The starting design is an antibody Fv that lies across strands and loops of a BrnT family toxin from Acidobacteriota. Its heavy chain (HC) and light chain (LC) are each numbered sequentially, not by an antibody scheme.

Target: MDNSNFDWDDANILHLAEHQVSPEEAEEVVLGDPMELQFAKSAQGEDRWEYLGETVPGRFLLVVISMRGEKVRVVTAYEPIRRLKLIYLRFRQETNERF

Starting design: VH: EVQLQESGPSLVKPSQTLSLTCSVTGDSITNGLWSWIRKFPGNKLEYMGYIFLGGSTNYHPSLKSRISITRDTSKNQYYLQLNSVTTEDTATYYCARTEEGYWGQGTSVTVSS VL: DIVLTQSPATLSVTPGDSVSLSCRASQSVSNYLHWYQQKSHESPRLLIKYASTLQSGIPSRFSGSGSGTDFTLSINSVETEDFGMYFCQQNNNSPWTFGGGTKLEIK

Co-folded model of the target and the binder:
Amino acid sequence: MDNSNFDWDDANILHLAEHQVSPEEAEEVVLGDPMELQFAKSAQGEDRWEYLGETVPGRFLLVVISMRGEKVRVVTAYEPIRRLKLIYLRFRQETNERF
Amino acid sequence: EVQLQESGPSLVKPSQTLSLTCSVTGDSITNGLWSWIRKFPGNKLEYMGYIFLGGSTNYHPSLKSRISITRDTSKNQYYLQLNSVTTEDTATYYCARTEEGYWGQGTSVTVSS
Amino acid sequence: DIVLTQSPATLSVTPGDSVSLSCRASQSVSNYLHWYQQKSHESPRLLIKYASTLQSGIPSRFSGSGSGTDFTLSINSVETEDFGMYFCQQNNNSPWTFGGGTKLEIK
Repeated sequence: MDNSNFDWDDANILHLAEHQVSPEEAEEVVLGDPMELQFAKSAQGEDRWEYLGETVPGRFLLVVISMRGEKVRVVTAYEPIRRLKLIYLRFRQETNERF
Repeated sequence: EVQLQESGPSLVKPSQTLSLTCSVTGDSITNGLWSWIRKFPGNKLEYMGYIFLGGSTNYHPSLKSRISITRDTSKNQYYLQLNSVTTEDTATYYCARTEEGYWGQGTSVTVSS
Repeated sequence: DIVLTQSPATLSVTPGDSVSLSCRASQSVSNYLHWYQQKSHESPRLLIKYASTLQSGIPSRFSGSGSGTDFTLSINSVETEDFGMYFCQQNNNSPWTFGGGTKLEIK
């Protein structure tokens, strides 16, 4: 894990802990070739990406990030509903079939 | 330490696609954020876009319809593709990891008939 | 788009002078403002990051200050190697943008 690529502080660490997600789990999803669900700008102009992916042990998460300069800030992360996992698995099957 | 090097054609005809490669040594391109920047005649710099963790991209809105930034992590390279070029795309193109201060040497691209 | 306005466009000085270059943002960029030097036929060279942090290997005569919308790059006792273009750049909001530059030239 390279902390220089992620912007962690007590605020977002504690926020993820409310969903029983560790910083390491969120990083595994972001680094693990996730499916990008959505990109949007907030009303304040902040870019946000929503990712679906699995941790190394296989825990399925939705992870929302923003940028702080060139560093990634994890805004929130949680276990999404089952329908999203099915969409993710189809995406991975289609990606593997291309290669 | 970390080195970036651009490669690709120096002359492209209007309406064609400009394709450039950035070869990176000294760090993995899966670590952090990797950019394409260009400098126009007249010393105007434009941040074209970037690719970062997980392969996500962000593009300058004026380029979004014709730009693609991709990567090949096994070769430790990332790429710029700019479709439908015009003479206004004539510039020096840089690959960079800007907050770390790492820049390629730049490659001059002329778009001309 | 956040517009970065640099002034003056050209600054003519004698080696040994101390100078300040201005960068004003059209809206707050917090401290996500960086300074580059670029000489003819060279790649940009990062001088200052996050408004005030001196990049490794850059002489201590360079310094940066400011936050929000008003930023300054200072060069204490300009040396002959310092002549060239200076750009500010923000990465607070996309699209990330550069200023139009200040040319530092010999008087």

In CDR-H2, HC Phe52 rests on target Trp49, Ile65, Met67 and Val72, with HC Leu53 against nearby Val30 and Leu31. CDR-H3 and the light chain surround the target's Arg68–Glu70 loop, while LC Ser94 hydrogen-bonds to target Lys41 and Asp47.

All structures and binding effects here come from computer prediction, not experiment. Each round is built on and compared with the best design so far, called the parent sequence.

Q: What happens with HC N31A and F52E plus LC Y32R and N91Y?

A: The modelled interaction gets much weaker, and no reliable pose emerges. Glutamate puts a charge where HC Phe52 met a hydrophobic patch, a plausible cost. But LC Tyr32 and Asn91, both against target Gly69, also change, as does the peripheral HC Asn31, so blame cannot be assigned.

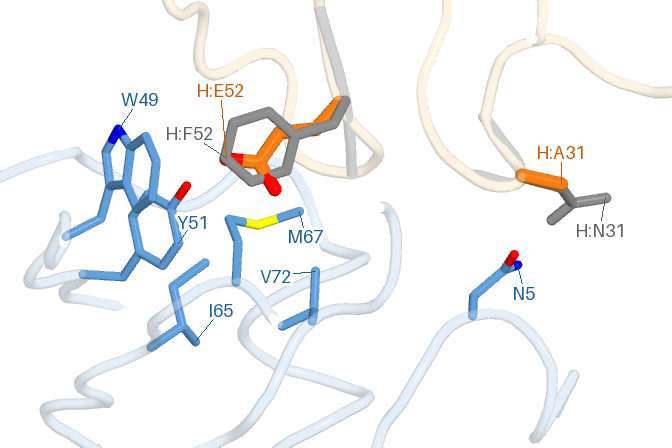
HC F52E and N31A laid onto the parent's pose near target Asn5, Trp49 and Met67, with old side chains gray, new ones orange and target residues blue. Each close-up shows one of several predicted models, with close polar atoms joined by dashes; the text counts only contacts that most of the models share.

Q: How do HC G54F and N58R fare?

A: They leave the modelled interaction far weaker. HC Arg58 trades asparagine's hydrogen bond to target Asp47 for a salt bridge with Glu36, while HC Phe54 only grazes target Leu31. HC Phe52 loses target Ile65, and LC Ser94 loses Lys41. A new salt bridge may not repay the disturbance around it.

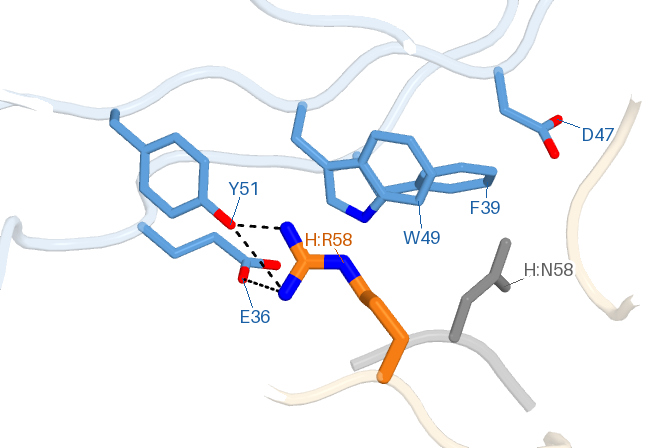
HC N58R with target Glu36, Asp47 and Trp49.

Q: What about HC L33H with LC Y32D?

A: The modelled interaction weakens sharply, with no dependable pose. HC Leu33 lay against target Glu70, and LC Tyr32 against Arg68 and Gly69. Aspartate might seem a good partner for arginine, but it gives up the ring's broad surface. Either substitution could upset the hold on this loop.

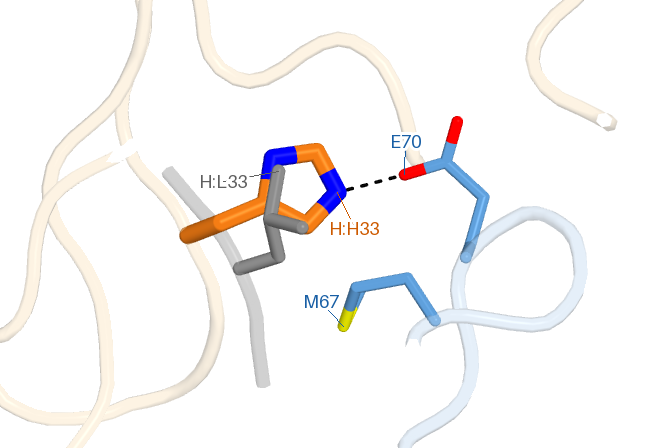
HC L33H with target Met67 and Glu70.

Q: Suppose we make HC L53Q and LC Y32V?

A: Again the modelled interaction is much weaker. HC Gln53 exchanges leucine's packing for a hydrogen bond to the target Val30 backbone. LC Val32 keeps target Arg68 but not Gly69. HC Ser56 also loses its bonds to target Glu36 and Tyr51, so the cost may extend beyond the substituted sites.

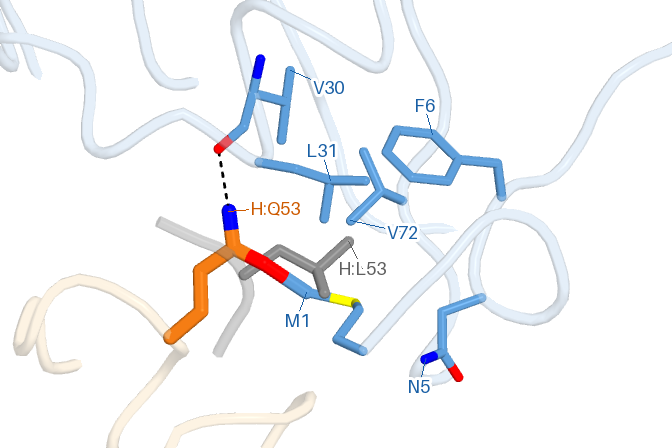
HC L53Q with target Phe6, Val30, Leu31 and Val72.

Q: What do HC N31Q, L33R, G54Y and T98K do?

A: A large weakening of the modelled interaction follows, and the pose becomes uncertain. HC Leu33 and Thr98 both met target Glu70, the threonine through hydrogen bonds. Positive charges look attractive there, but long side chains may not fit. Positions 31 and 54, previously in faint contact, grow too, and no cause is isolated.

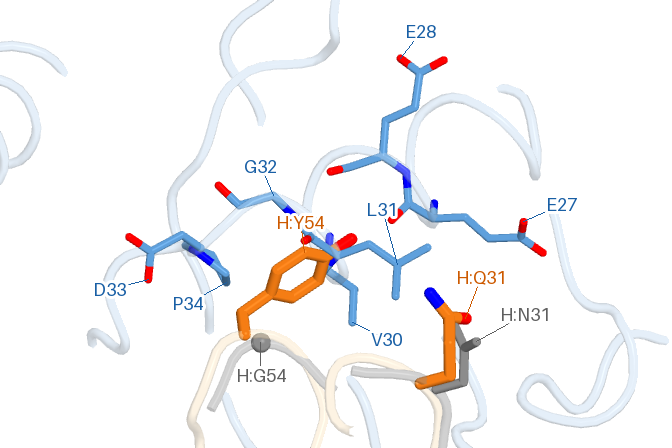
HC G54Y and N31Q laid onto the parent's pose, with target Val30, Leu31, Asp33 and Pro34.

Q: And HC G54E, N58S and E100Y with LC N91L?

A: The modelled interaction comes out far weaker. Yet HC Glu54 gains contact with target Pro34 and a hydrogen bond to Tyr51, HC Ser58 preserves the bond to Asp47, and LC Leu91 adds Glu70 to its Gly69 contact. HC Tyr100 merely brushes target Asn5. Perhaps Glu54 is unwelcome near target Asp33, or perhaps it matters that HC Glu99 loosens on the Gly69–Glu70 loop.

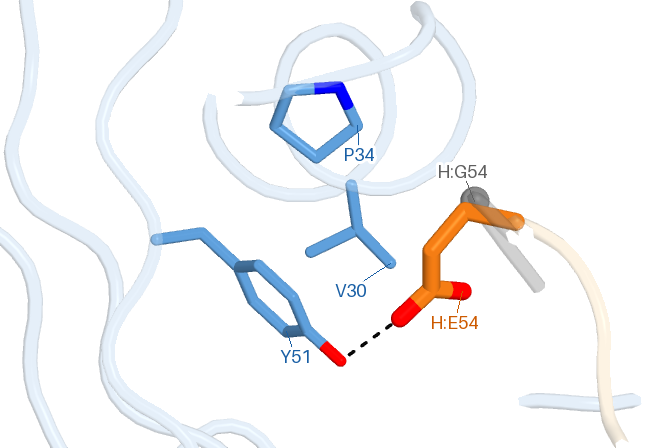
HC G54E with target Val30, Pro34 and Tyr51.

Q: Where do HC F52L and L53Q plus LC N91L and S94G lead?

A: They lead to a much weaker modelled interaction without a trustworthy pose. Both hydrophobic residues at the CDR-H2 tip change, as does LC Asn91 beside target Gly69. Glycine also removes the LC Ser94 hydroxyl that served target Lys41 and Asp47. These possible costs cannot be separated, and the starting design remains the parent sequence.

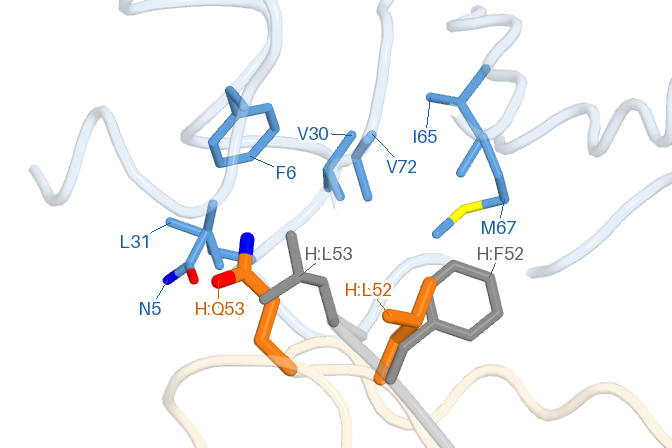
HC L53Q and F52L laid onto the parent's pose, with target Val30, Leu31, Ile65 and Met67.

Q: What comes of HC G32V, F52L and G55R with LC N93F?

A: The modelled interaction gets stronger, and all four substitutions enter the parent sequence. HC Val32 packs against target Asn5 and Val72, where glycine offered little. HC Arg55, replacing a glycine without steady contact, forms a salt bridge with target Asp33 and leans on Phe91, though it nears the like-charged Arg92. LC Phe93 settles on target Gly45, which asparagine only grazed.

HC Leu52 keeps target Trp49 and Met67 but gives up Ile65 and Val72, and HC Leu53 shifts toward Tyr51. The gain plausibly comes from filling underused positions, though credit belongs to the set.

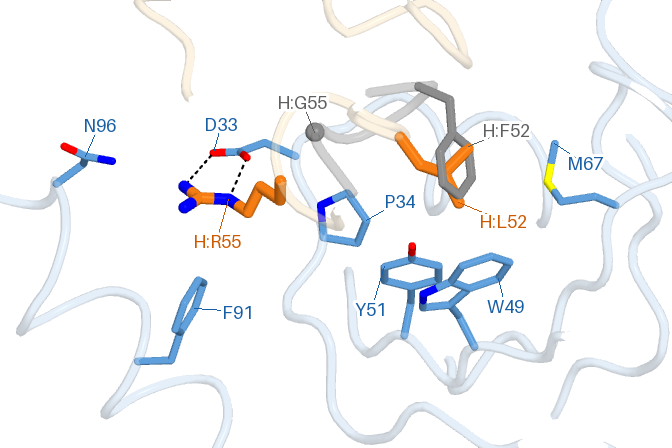
HC F52L and G55R with target Asp33, Trp49, Met67 and Phe91.

Q: What is the effect of HC G54K and N58S?

A: This pair strengthens the modelled interaction and is carried forward. HC Lys54 joins Arg55 in pairing with target Asp33, which glycine could not do. HC Ser58 keeps the Asp47 bond and packs on target Trp49, while HC Tyr50 gains its own bond to Asp47. Phenylalanine, tyrosine and glutamate at 54 all appeared in weaker designs, so positive charge may suit this spot, although those backgrounds differed.

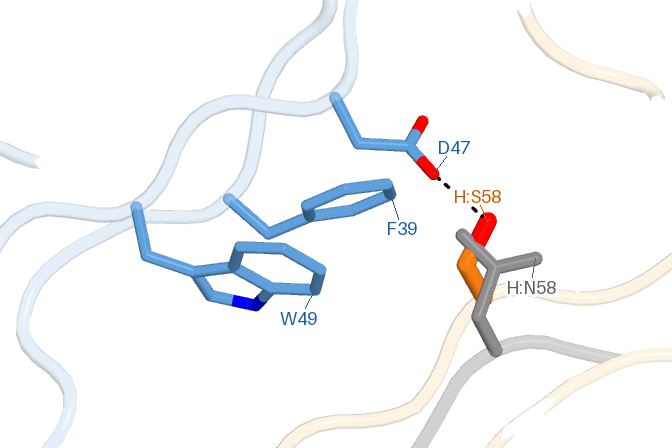
HC N58S with target Phe39, Asp47 and Trp49.

Q: How does the design respond to HC T30E and Y50I?

A: Its modelled interaction gets weaker. HC Tyr50 offered a hydroxyl to target Asp47 and a ring to Trp49, whereas isoleucine makes no steady contact. HC Glu30 loses only threonine's faint touch on target Asn3 and Asn5, so the tyrosine seems the likelier loss.

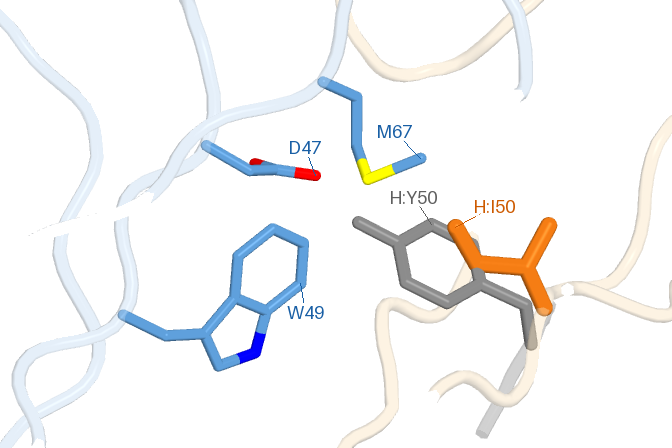
HC Y50I with target Asp47, Trp49 and Met67.

Q: What if we introduce HC T30K and LC N91L?

A: The modelled interaction is about unchanged, and the parent sequence stands. HC Lys30 gains a backbone-mediated hydrogen bond with target Asn5. LC Leu91 touches target Gly69 and Glu70 but lacks asparagine's backbone bond to Gly69, and HC Leu52 loses Met67. Gains and losses may cancel.

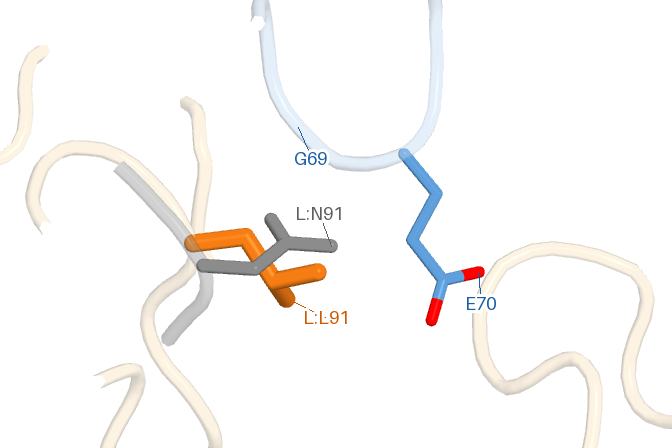
LC N91L with target Gly69 and Glu70.

Q: And HC T30K paired with LC N92Y?

A: Little changes in the modelled interaction, so neither is kept. The bond from HC position 30 to target Asn5 reappears, and LC Tyr92 skims target Glu46 just as asparagine did. An extra hydrogen bond at the edge need not count for much.

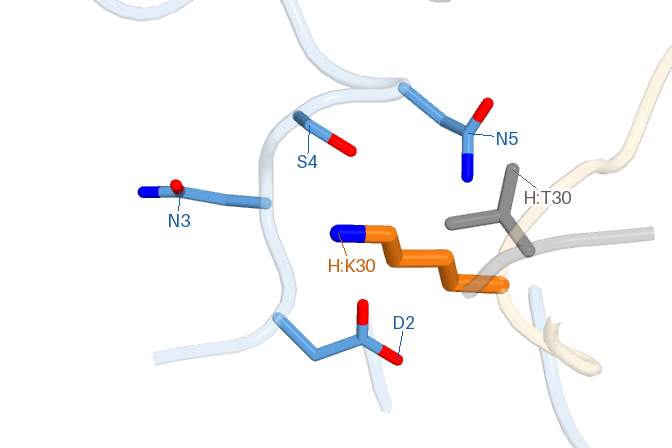
HC T30K with target Asn3, Ser4 and Asn5.

Q: What follows from HC E99Y and LC F93Y?

A: The modelled interaction holds roughly level, and the parent sequence stays. HC Tyr99 removes glutamate's charge clash with target Glu70 and packs on Glu70 and Lys71. However, the bond to the Glu70 backbone goes, as does one made by the HC Thr98 backbone, possibly offsetting that relief. LC Tyr93 covers target Gln44 to Glu46 as phenylalanine did.

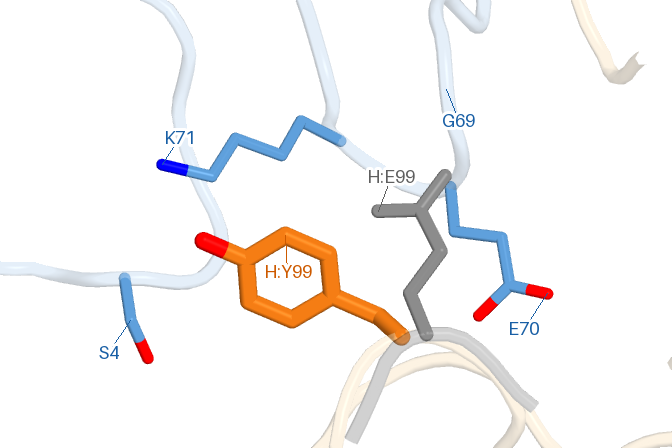
HC E99Y with target Gly69, Glu70 and Lys71.

Q: How do HC S58K and LC F93H compare with the parent sequence?

A: They make the modelled interaction weaker. HC Lys58 replaces serine's hydrogen bond to target Asp47 with a salt bridge, but approaches positive Lys41, and HC Tyr50 loses its Asp47 bond. LC His93 loses the packing on target Gln44 to Glu46. Either could matter, though arginine at 58 also accompanied weakening, suggesting that long positive side chains fit poorly there.

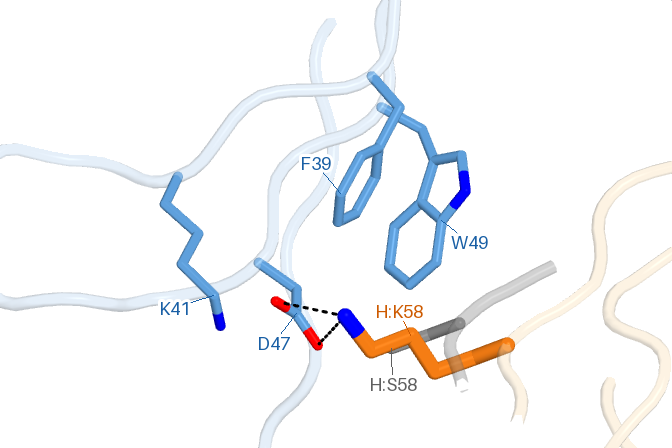
HC S58K with target Lys41, Asp47 and Trp49.

Q: What happens with HC L53N and G101N?

A: The modelled interaction grows stronger, and both are kept. HC Leu53 packed on target Val30, Leu31 and Tyr51; asparagine instead hydrogen-bonds to the Val30 backbone and to Tyr51. HC position 101 has no steady contact before or after, so Asn53 is the likelier contributor, though it is not tested alone. Glutamine reached the Val30 backbone in a much weaker design, so side-chain length or the changed neighbors may matter.

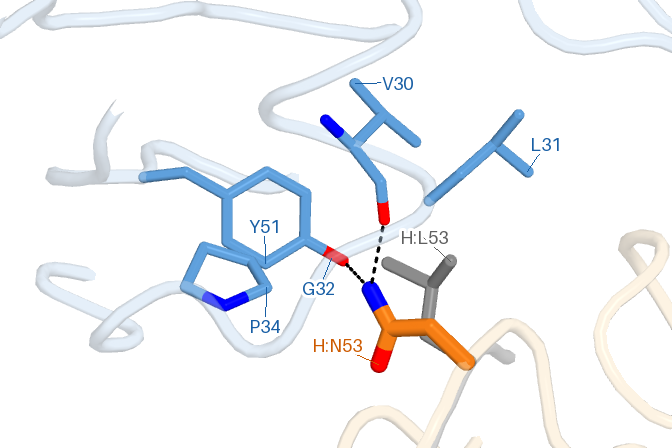
HC L53N with target Val30, Leu31 and Tyr51.

That design is the best overall, with a confidently predicted interface and a far stronger modelled interaction than the start. It carries HC G32V, F52L, L53N, G54K, G55R, N58S and G101N, plus LC N93F.

Final design: VH: EVQLQESGPSLVKPSQTLSLTCSVTGDSITNVLWSWIRKFPGNKLEYMGYILNKRSTSYHPSLKSRISITRDTSKNQYYLQLNSVTTEDTATYYCARTEENYWGQGTSVTVSS VL: DIVLTQSPATLSVTPGDSVSLSCRASQSVSNYLHWYQQKSHESPRLLIKYASTLQSGIPSRFSGSGSGTDFTLSINSVETEDFGMYFCQQNNFSPWTFGGGTKLEIK

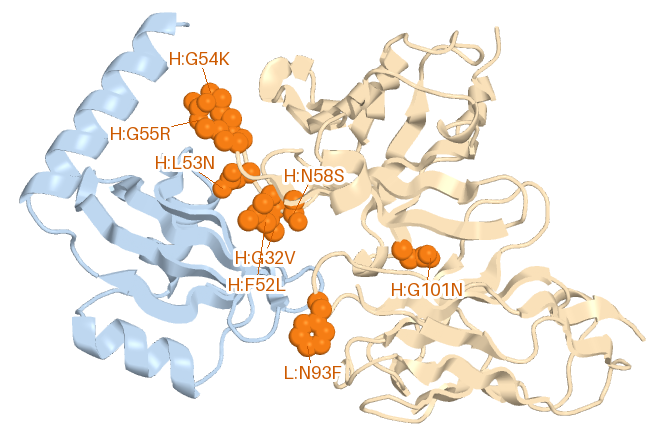
The whole final complex, with the target pale blue, the binder pale orange and side chains that differ from the start as orange spheres.

What does this target want from a binder? The predictions favor a CDR-H2 that matches a mixed surface: positive side chains at HC 54 and 55 for target Asp33, a hydrophobic residue at 52 for Trp49 and Met67, and a short amide at 53 for the Val30 backbone and Tyr51. HC Tyr50, Ser56 and Ser58, with LC Ser94, supply hydroxyls for target Glu36, Asp47 and Tyr51. A compact hydrophobic residue at HC 32 covers target Val72, and phenylalanine or tyrosine at LC 93 covers Gln44 and Gly45.

The predictions also favor keeping HC Leu33, HC Thr98, LC Tyr32 and LC Trp96 around the target's Arg68–Glu70 loop. They lean against charge at HC 52, aromatic or acidic residues at HC 54, long positive residues at HC 58 and losing HC Tyr50. Because substitutions always came in groups, each of these preferences remains an inference.